# Weighing mutations in a minibinder against gluconokinase

The target is gluconokinase from Pseudomonadota.

Target sequence: MTEEAPRLVVMGVSGCGKSTIGRALAEAEGLRFVDGDSLHPQANIEKMARGAPLEDEDRLPWLDLVGDALRPGTVIACSALKRAYRDRIRERAGGSVVFLFLHGRRETLMARMDEREGHFMPGTLLDSQLATLEPPSEDEPHVSADIDQAPDEIVARLIAGLRRRT

Starting minibinder sequence: MSREEREALEEAEEIMSRVMYRLLREELSEEEARELVEREMGRPQSDEDVGLFRQFAKLFIEGPATREDIEAFLREVVRRR

Predicted complex (target, then binder):
Amino acid sequence: MTEEAPRLVVMGVSGCGKSTIGRALAEAEGLRFVDGDSLHPQANIEKMARGAPLEDEDRLPWLDLVGDALRPGTVIACSALKRAYRDRIRERAGGSVVFLFLHGRRETLMARMDEREGHFMPGTLLDSQLATLEPPSEDEPHVSADIDQAPDEIVARLIAGLRRRT
Amino acid sequence: MSREEREALEEAEEIMSRVMYRLLREELSEEEARELVEREMGRPQSDEDVGLFRQFAKLFIEGPATREDIEAFLREVVRRR
Repeated sequence: MTEEAPRLVVMGVSGCGKSTIGRALAEAEGLRFVDGDSLHPQANIEKMARGAPLEDEDRLPWLDLVGDALRPGTVIACSALKRAYRDRIRERAGGSVVFLFLHGRRETLMARMDEREGHFMPGTLLDSQLATLEPPSEDEPHVSADIDQAPDEIVARLIAGLRRRT
Repeated sequence: MSREEREALEEAEEIMSRVMYRLLREELSEEEARELVEREMGRPQSDEDVGLFRQFAKLFIEGPATREDIEAFLREVVRRR
């Protein structure tokens, strides 16, 4: 019958358009948008700035904050690259969460980075994220969309996929 | 590494810490982000320069980045000052 407004996470590697697509989707569906990176504790930001990469232990409190922020009718942009991260978000949210997986070939992701100012970072960081990525499995509620199309086409694809999940 | 290089990297770390927190936590317009980075870097900054900070933050927070990757970014900040 009638269900609660959705809890959505737009996920994927850097360069896939998580924030752009998430904002557009939220606007189209009348949902609230949150950039999940804005939820990082200051300690994580300071650790990275001092030359120490984040470890999974550092991410756990952040993932809990992402889950807490996922109220009905919310879209959060969050890379969520590992299944364990998605499971933690889902457990914390206390309700059904659908992950919206933006994916593309390395060449497309690199081309998107070339179009952006700040392209001076080497592609090896993208390769690290791609190596870390665990795409959603069949048992995980998700909708996938290829990024090799216009943003409105991606949003339309995600909306269509969400409606079929009823 | 030389003493001068170490001191420059430490200064870049301070700049990165102050800039990164605001770029990640606040919804700054492109002009606001440029003003922030220009103030911290002490010189005019292009959209490309600002994009470097944003891209670094996203890549490093989303992981995995090594200590070597972080140092490479800090050296780029030093170069652009």

Every structure and binding effect described here is predicted by computer rather than measured.

## Variant 1: R25E and R67E

What is the predicted verdict on the binder mutations R25E and R67E?

Result: Detrimental, so the starting design remains the current lead. Arginines in binder helices 1 and 4 become glutamates, reversing the charge at both sites. Neither design can be placed reliably on the target, so no particular contact explains the decline.

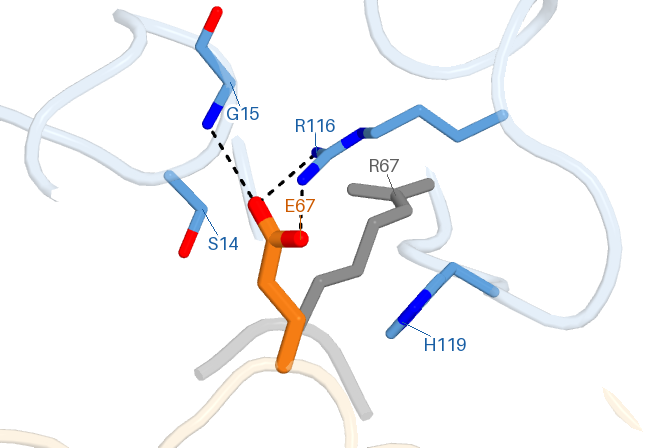
R67E near target S14, G15, R116 and H119, with the old binder laid onto the new pose, the old side chain in gray, the new one in orange and target residues in blue. Each close-up shows one of several predicted models, with close polar atoms joined by dashes; some don't hold up in repeat predictions, and the text doesn't count them.

## Variant 2: M20W and D69W

Is M20W with D69W an upgrade over the current lead for predicted binding?

Result: No, it's a downgrade, and neither mutation is kept. Bulky tryptophans replace a flexible methionine in helix 1 and a small, acidic aspartate in helix 4. The rings may be hard to accommodate, but the docking is too uncertain to show this.

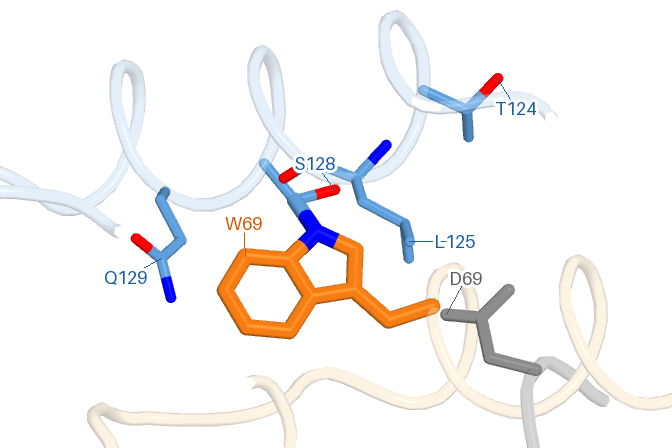
D69W beside target T124, L125, S128 and Q129.

## Variant 3: M20I and R80Y

Do M20I and R80Y raise predicted binding?

Result: They don't; they lower it, and the starting design stays. Isoleucine keeps position 20 in helix 1 nonpolar but branches close to the backbone, while tyrosine removes a positive charge near the end of helix 4. There is no dependable model of the complex to say which matters.

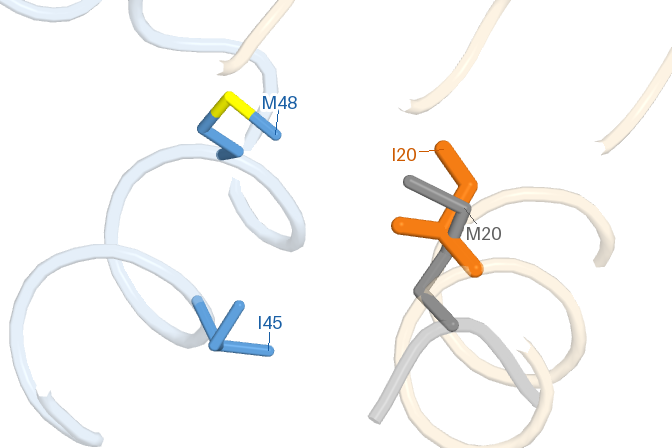
M20I with target I45 and M48.

## Variant 4: E48N and F56W

What verdict do the predictions give on E48N with F56W?

Result: Detrimental, and the pair is dropped. Both mutations lie in binder helix 3, where one removes a negative charge and the other enlarges an aromatic side chain. The binder's placement remains unresolved, and so does the cause.

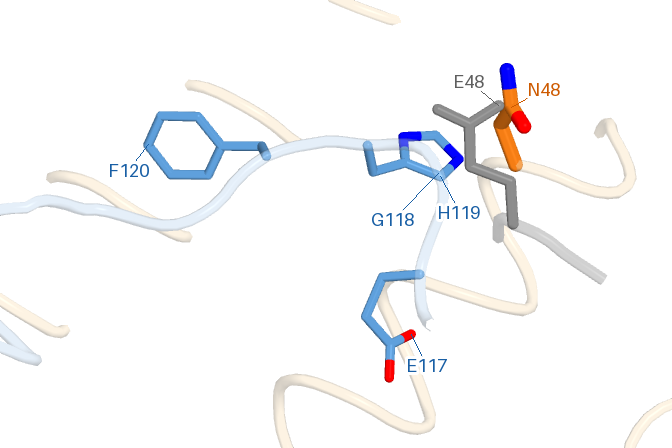
E48N near target E117, G118, H119 and F120.

## Variant 5: L24V and L52M

Are L24V and L52M expected to be an upgrade for binding?

Result: No, they are a sideways move, and the current lead is unchanged. These swaps in helices 1 and 3 each exchange one nonpolar side chain for another. Since neither design docks convincingly, the tie says little about what these positions need in a well-formed interface.

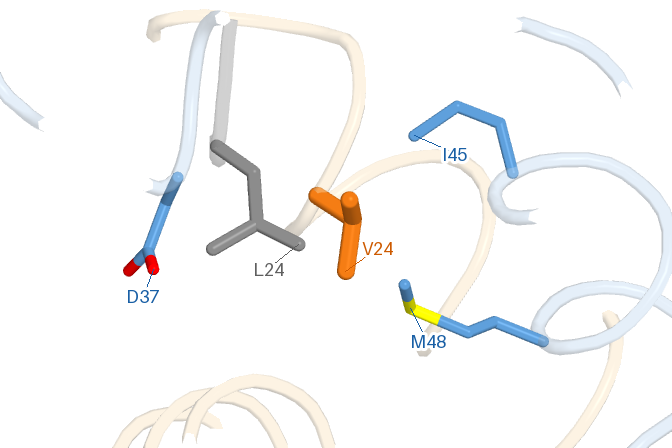
L24V alongside target D37, I45 and M48.

## Variant 6: Q55D and P64F

Can you say whether Q55D and P64F raise computed binding?

Result: They do, and this variant becomes the current lead. Where the starting design has no reliable placement, this one takes up a defined position. Binder D55 in helix 3 forms a salt bridge with target R116, and binder F64, in the following loop, rests against target R59, L81, Y85 and T132.

Aspartate offers arginine a negative charge that glutamine lacks. Phenylalanine reaches farther than proline, with a flat face suited to leucine, tyrosine and the long arginine side chain. Either mutation could drive the gain, and both are carried forward.

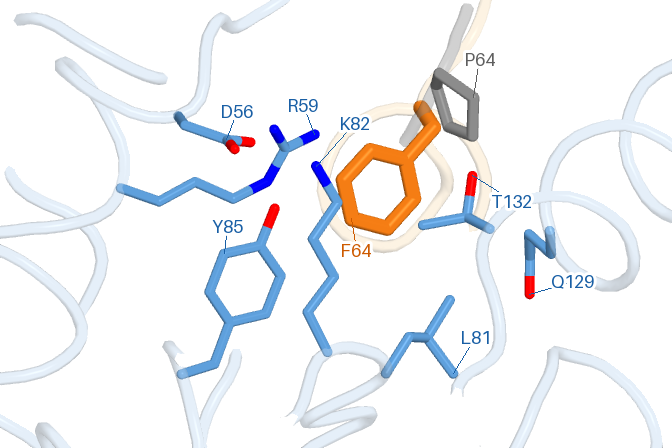
P64F among target R59, L81, Y85, Q129 and T132.

## Variant 7: D55Y and G63K

What is the computed verdict on D55Y with G63K?

Result: Detrimental, so the current lead stands. In that design, binder D55 pairs with target R116, and binder G63 in the loop grazes target Q129. The variant no longer docks reliably. Tyrosine cannot supply the salt bridge, and lysine may crowd the loop or restrict a bend that glycine allows.

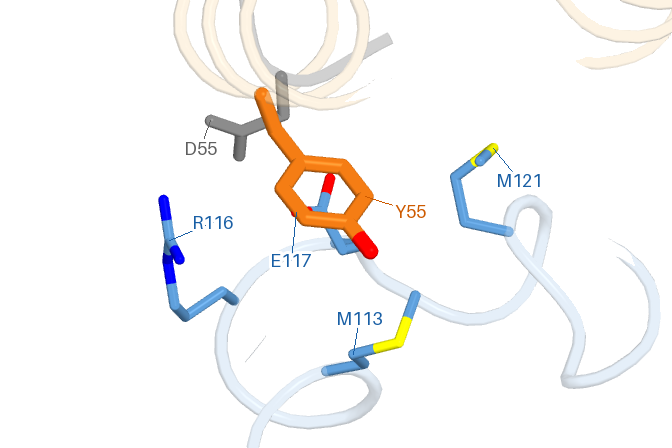
D55Y near target M113, R116, E117 and M121, with the variant laid onto the earlier design's pose.

## Variant 8: F56I and G63V

Is F56I with G63V an upgrade over the current lead for modelled binding?

Result: No, it's a large downgrade, and it is discarded. Binder F56 in helix 3 has no consistent target contact in the current lead, and binder G63 only brushes target Q129, yet the variant loses its defined placement.

Direct contacts explain little here. F56 may support the binder's own fold, or branched valine may distort the loop next to binder F64.

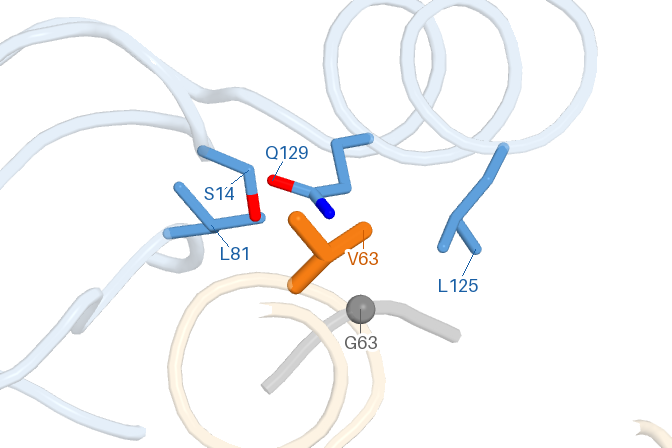
G63V near target S14, L81, L125 and Q129, with the variant overlaid on the earlier design's pose.

## Variant 9: F64L and A65V

Do F64L and A65V raise predicted binding?

Result: They don't; they lower it, and both are set aside. In the current lead's loop, F64 lies against target R59, L81, Y85 and T132, while A65 makes glancing contact with target M48, P53 and L125. After the mutations, the docking is uncertain. Leucine is still nonpolar but may not cover the surface that a ring does, and valine's extra bulk could also contribute.

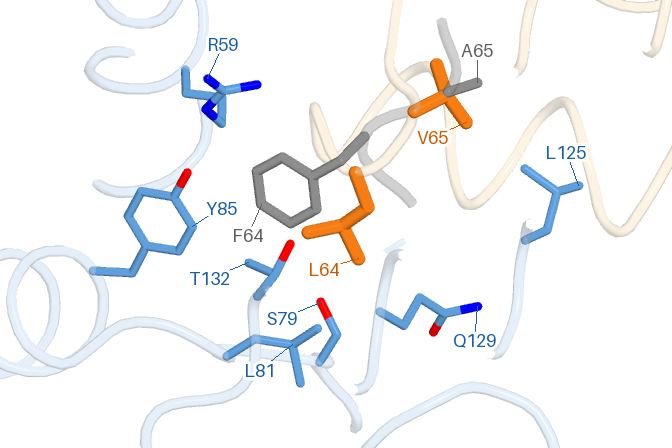
F64L and A65V with target R59, L81, Y85, L125 and T132.

## Variant 10: D69Y and E76L

What is the predicted verdict on D69Y with E76L?

Result: Detrimental, leaving the current lead in place. Along its helix 4, D69 hydrogen-bonds to target T124 and E76 leans on target F120. The variant has no trustworthy placement. Leucine looks like a reasonable partner for phenylalanine, but tyrosine may be too long to reproduce aspartate's hydrogen bond. The two effects cannot be separated.

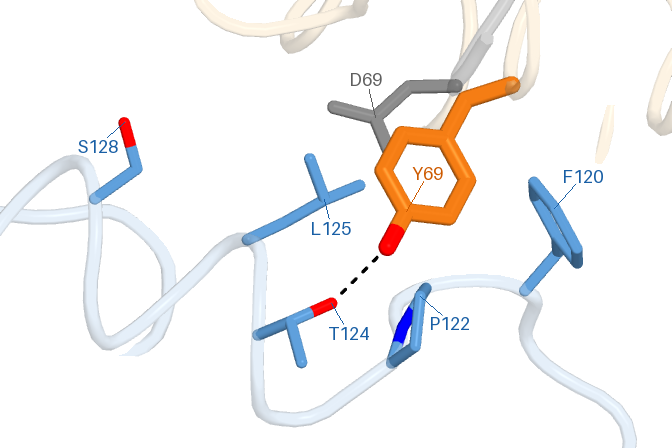
D69Y beside target F120, P122, T124, L125 and S128.

## Variant 11: R25Y and E76I

Are R25Y and E76I an upgrade for predicted binding?

Result: No, they are a downgrade, and neither is retained. Before the mutations, binder R25 hydrogen-bonds to the backbone of target H40, and binder E76 contacts target F120. Afterward, the complex is poorly defined. Tyrosine may lack arginine's flexible reach, and since both nonpolar replacements for E76 occur in poorer variants, that site may also prefer a polar side chain.

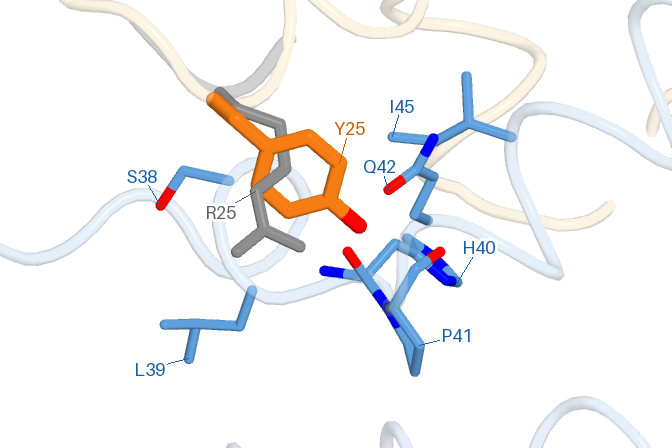
R25Y near target H40, P41, Q42 and I45, with the variant laid onto the earlier design's pose.

## Variant 12: L24S and F56W

Can you say whether L24S and F56W raise modelled binding?

Result: They don't; they lower it sharply, and the current lead holds. Its L24 sits against target I45, while its F56 has no lasting target partner. The variant cannot be placed with confidence.

Small, polar serine probably gives up the hydrophobic contact with isoleucine. However, every variant that replaces binder F56 also fares worse, always alongside another mutation, so serine cannot take all the blame.

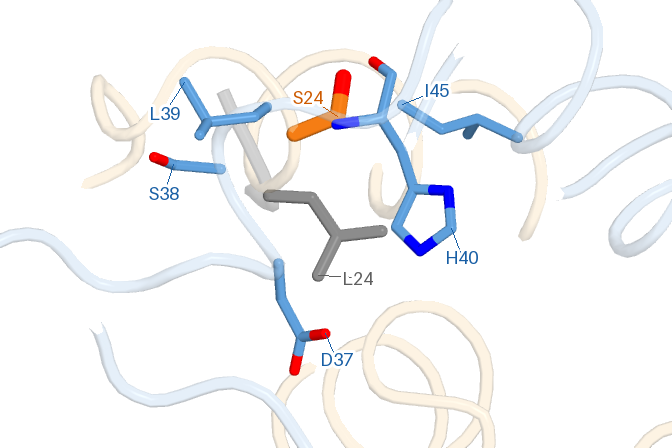
L24S near target D37, H40 and I45, with the variant overlaid on the earlier design's pose.

## Variant 13: F60M and A65T

What verdict do the predictions give on F60M with A65T?

Result: Strongly beneficial, and both mutations join the current lead. In helix 3, binder F60 contacts target M48 and L125, whereas M60 keeps only M48. In the loop, binder A65 skims target M48, P53 and L125, and T65 skims just the latter two.

Elsewhere, binder Y21 gains a hydrogen bond to target Q42 and settles against target E46. Salt bridges disappear between binder D55 and target R116, binder K58 and target D37, and binder E62 and target K18.

The local contacts do not account for so large a gain. Flexible methionine, threonine or both may let the binder seat helix 1 more favorably, outweighing the lost charge pairs.

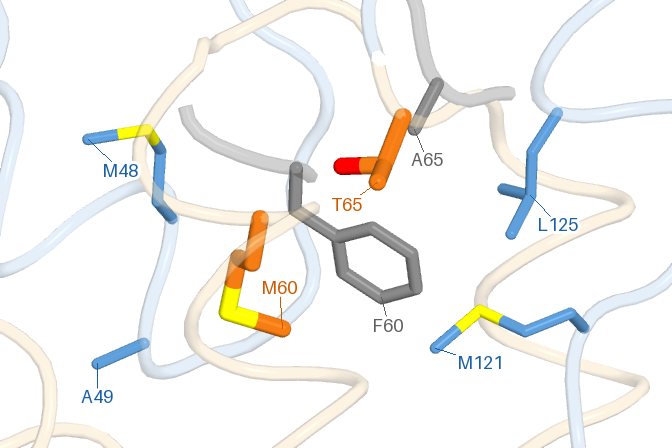
F60M and A65T with target M48, A49, M121 and L125.

## Variant 14: S17V and R67P

Is S17V with R67P an upgrade over the current lead for computed binding?

Result: No, it's a steep downgrade, and it is not kept. Binder S17 in helix 1 lightly touches target A49 and R50, and V17 makes firmer contact with R50. Binder P67 still meets target P53 but loses the hydrogen bond that R67 makes to the backbone of target G51.

Binder Y21 and L24 also lose their packing with target E46 and I45, respectively. Proline cannot donate a hydrogen bond and may reshape the start of helix 4. Binder D55 moves away from the like charge of target E117, but any relief appears insufficient.

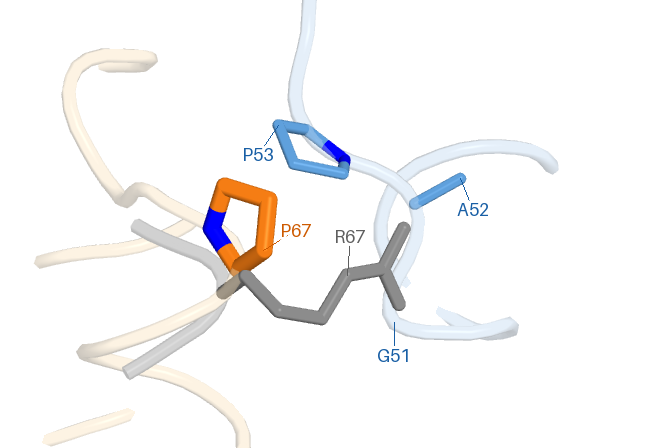
R67P beside target G51, A52 and P53.

## Variant 15: S17M and A72W

Are S17M and A72W expected to raise binding?

Result: They aren't; predicted binding falls a long way, and the current lead stays. Binder M17 presses against target A49, which S17 only grazes. In helix 4, binder W72 keeps alanine's contact with target F120 and also reaches P122.

The whole binder shifts. Its Y21, L52 and F56 pick up target I45, M121 and L125, respectively, but its M20 and L24 both leave target A49, and its E62 loses a hydrogen bond to target S14. The larger side chains may be pushing the binder out of a better fit, even as they add contacts.

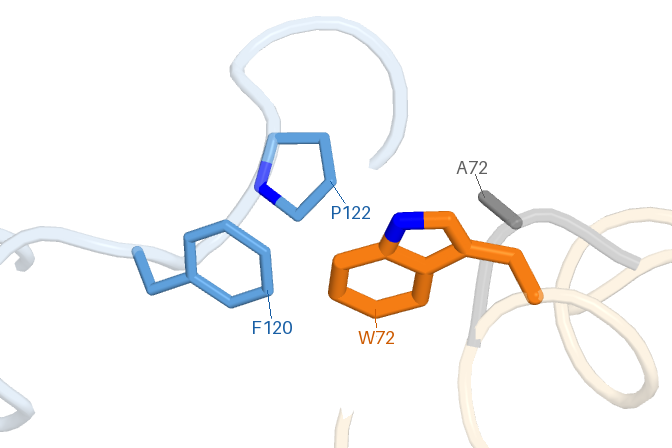
A72W with target F120 and P122.

## Variant 16: M16A and T65W

What is the computed verdict on M16A with T65W?

Result: Strongly detrimental, so both are dropped. In the current lead, M16 in helix 1 brushes target A49, R50 and G51, and T65 brushes target P53 and L125. The variant has no dependable docking position. Light contact need not mean spare room: tryptophan may overfill the space by the loop, while alanine may remove packing that supports helix 1.

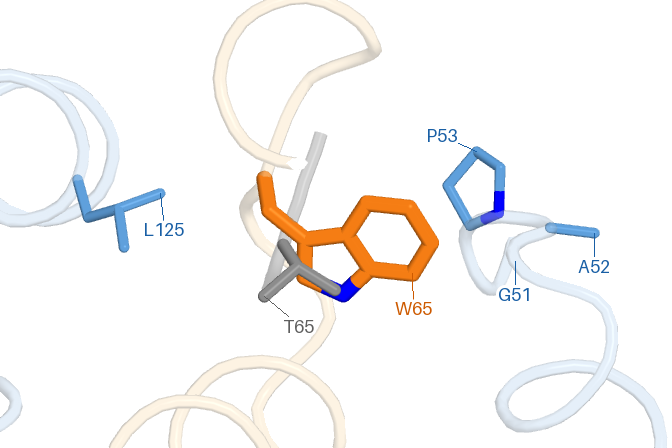
T65W near target G51, A52, P53 and L125.

## Variant 17: M16N and G51H

Are the binder mutations M16N and G51H an upgrade for predicted binding?

Result: No, they are a large downgrade, and the current lead is unchanged. Binder N16 loses methionine's faint contacts with target A49, R50 and G51. The binder's own G51, in helix 3, has no regular partner, whereas histidine there reaches target E117.

Binder S17 gains a hydrogen bond to the backbone of target A49, binder E62 a salt bridge with target K18, and binder I70 a contact with target A52. However, binder Y21 loses target Q42 and E46, and binder L24 loses target I45. These helix 1 contacts seem to be worth more than their replacements.

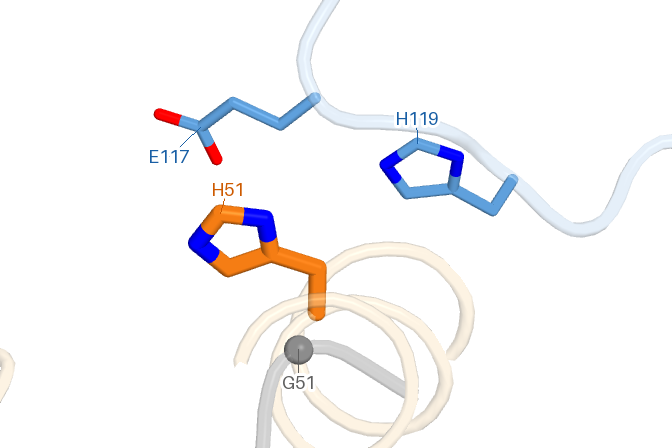
Binder G51H beside target E117 and H119.

## Variant 18: M60Y and I61H

Do M60Y and I61H raise modelled binding?

Result: They don't; they lower it greatly, and neither is adopted. In helix 3, binder Y60 retains methionine's contact with target M48, adds target G51, and hydrogen-bonds to the backbone of target M48 and A52. Binder H61 keeps isoleucine's contact with target D37 and its backbone hydrogen bond to target H40. It gains a hydrogen bond to the D37 backbone but no longer nestles against H40.

Binder E62 gains a salt bridge with target K18, binder I70 meets target P53, and binder D55 escapes the nearby charge of target E117. Meanwhile, binder M20 and Y21 lose their packing with target A49 and E46, respectively. The new hydrogen bonds may not repay the cost of burying polar groups and disturbing helix 1.

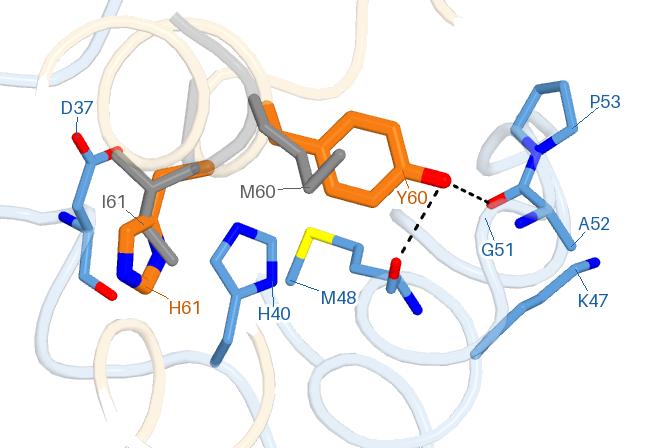
M60Y and I61H among target D37, H40, M48, G51 and A52.

## The best design and what the target favors

The overall best is variant 13, which carries Q55D, F60M, P64F and A65T. Its predicted binding is far better than that of the starting design, and its interface is modelled with confidence.

Final sequence: MSREEREALEEAEEIMSRVMYRLLREELSEEEARELVEREMGRPQSDEDVGLFRDFAKLMIEGFTTREDIEAFLREVVRRR

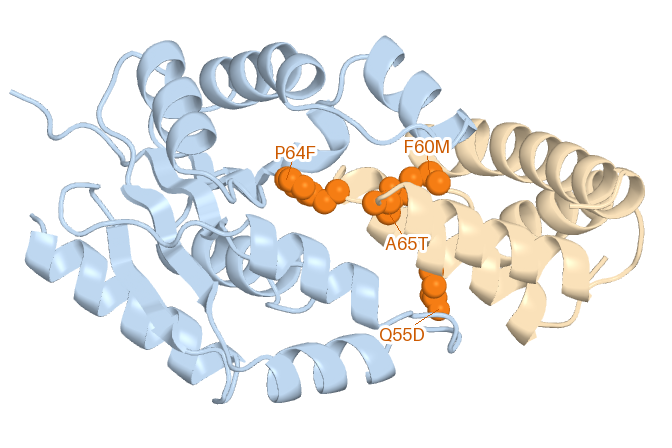
The whole final complex, with the target in pale blue, the binder in pale orange and the side chains that differ from the start as orange spheres.

The predictions favor a largely nonpolar face on binder helix 1, with M20 and L24 covering the patch formed by target I45, M48 and A49. Beside them, binder Y21 offers a hydrogen bond to target Q42 and packing for target E46. Every variant that gives up some of these contacts for others fares much worse.

Around the binder's loop, they favor flexible methionine at 60 against target M48, nonpolar isoleucine at 61 against target D37 and H40, and an aromatic ring at 64 against target R59, L81, Y85 and Q129. Glycine suits binder position 63, whose backbone hydrogen-bonds to target R59, and a modest side chain suits 65.

Target F120 is surrounded by binder L52, F56, A72, F73 and E76, a mostly hydrophobic group. Polar binder residues E62, R67 and D69 add hydrogen bonds to target S14, the G51 backbone and T124, respectively. The earlier salt bridges appear dispensable, and binder D55 even sits near the like charge of target E117 while hydrogen-bonding to the backbone of target G118.

Because the mutations come in pairs, each positional preference is an inference. With that caution, the predictions argue against bulky residues at binder positions 63, 65 and 72, polar rings at 60 and 61, proline at 67, serine at 24, and replacing F56 or F64. Above all, they favor preserving the fit of helix 1 over adding contacts elsewhere.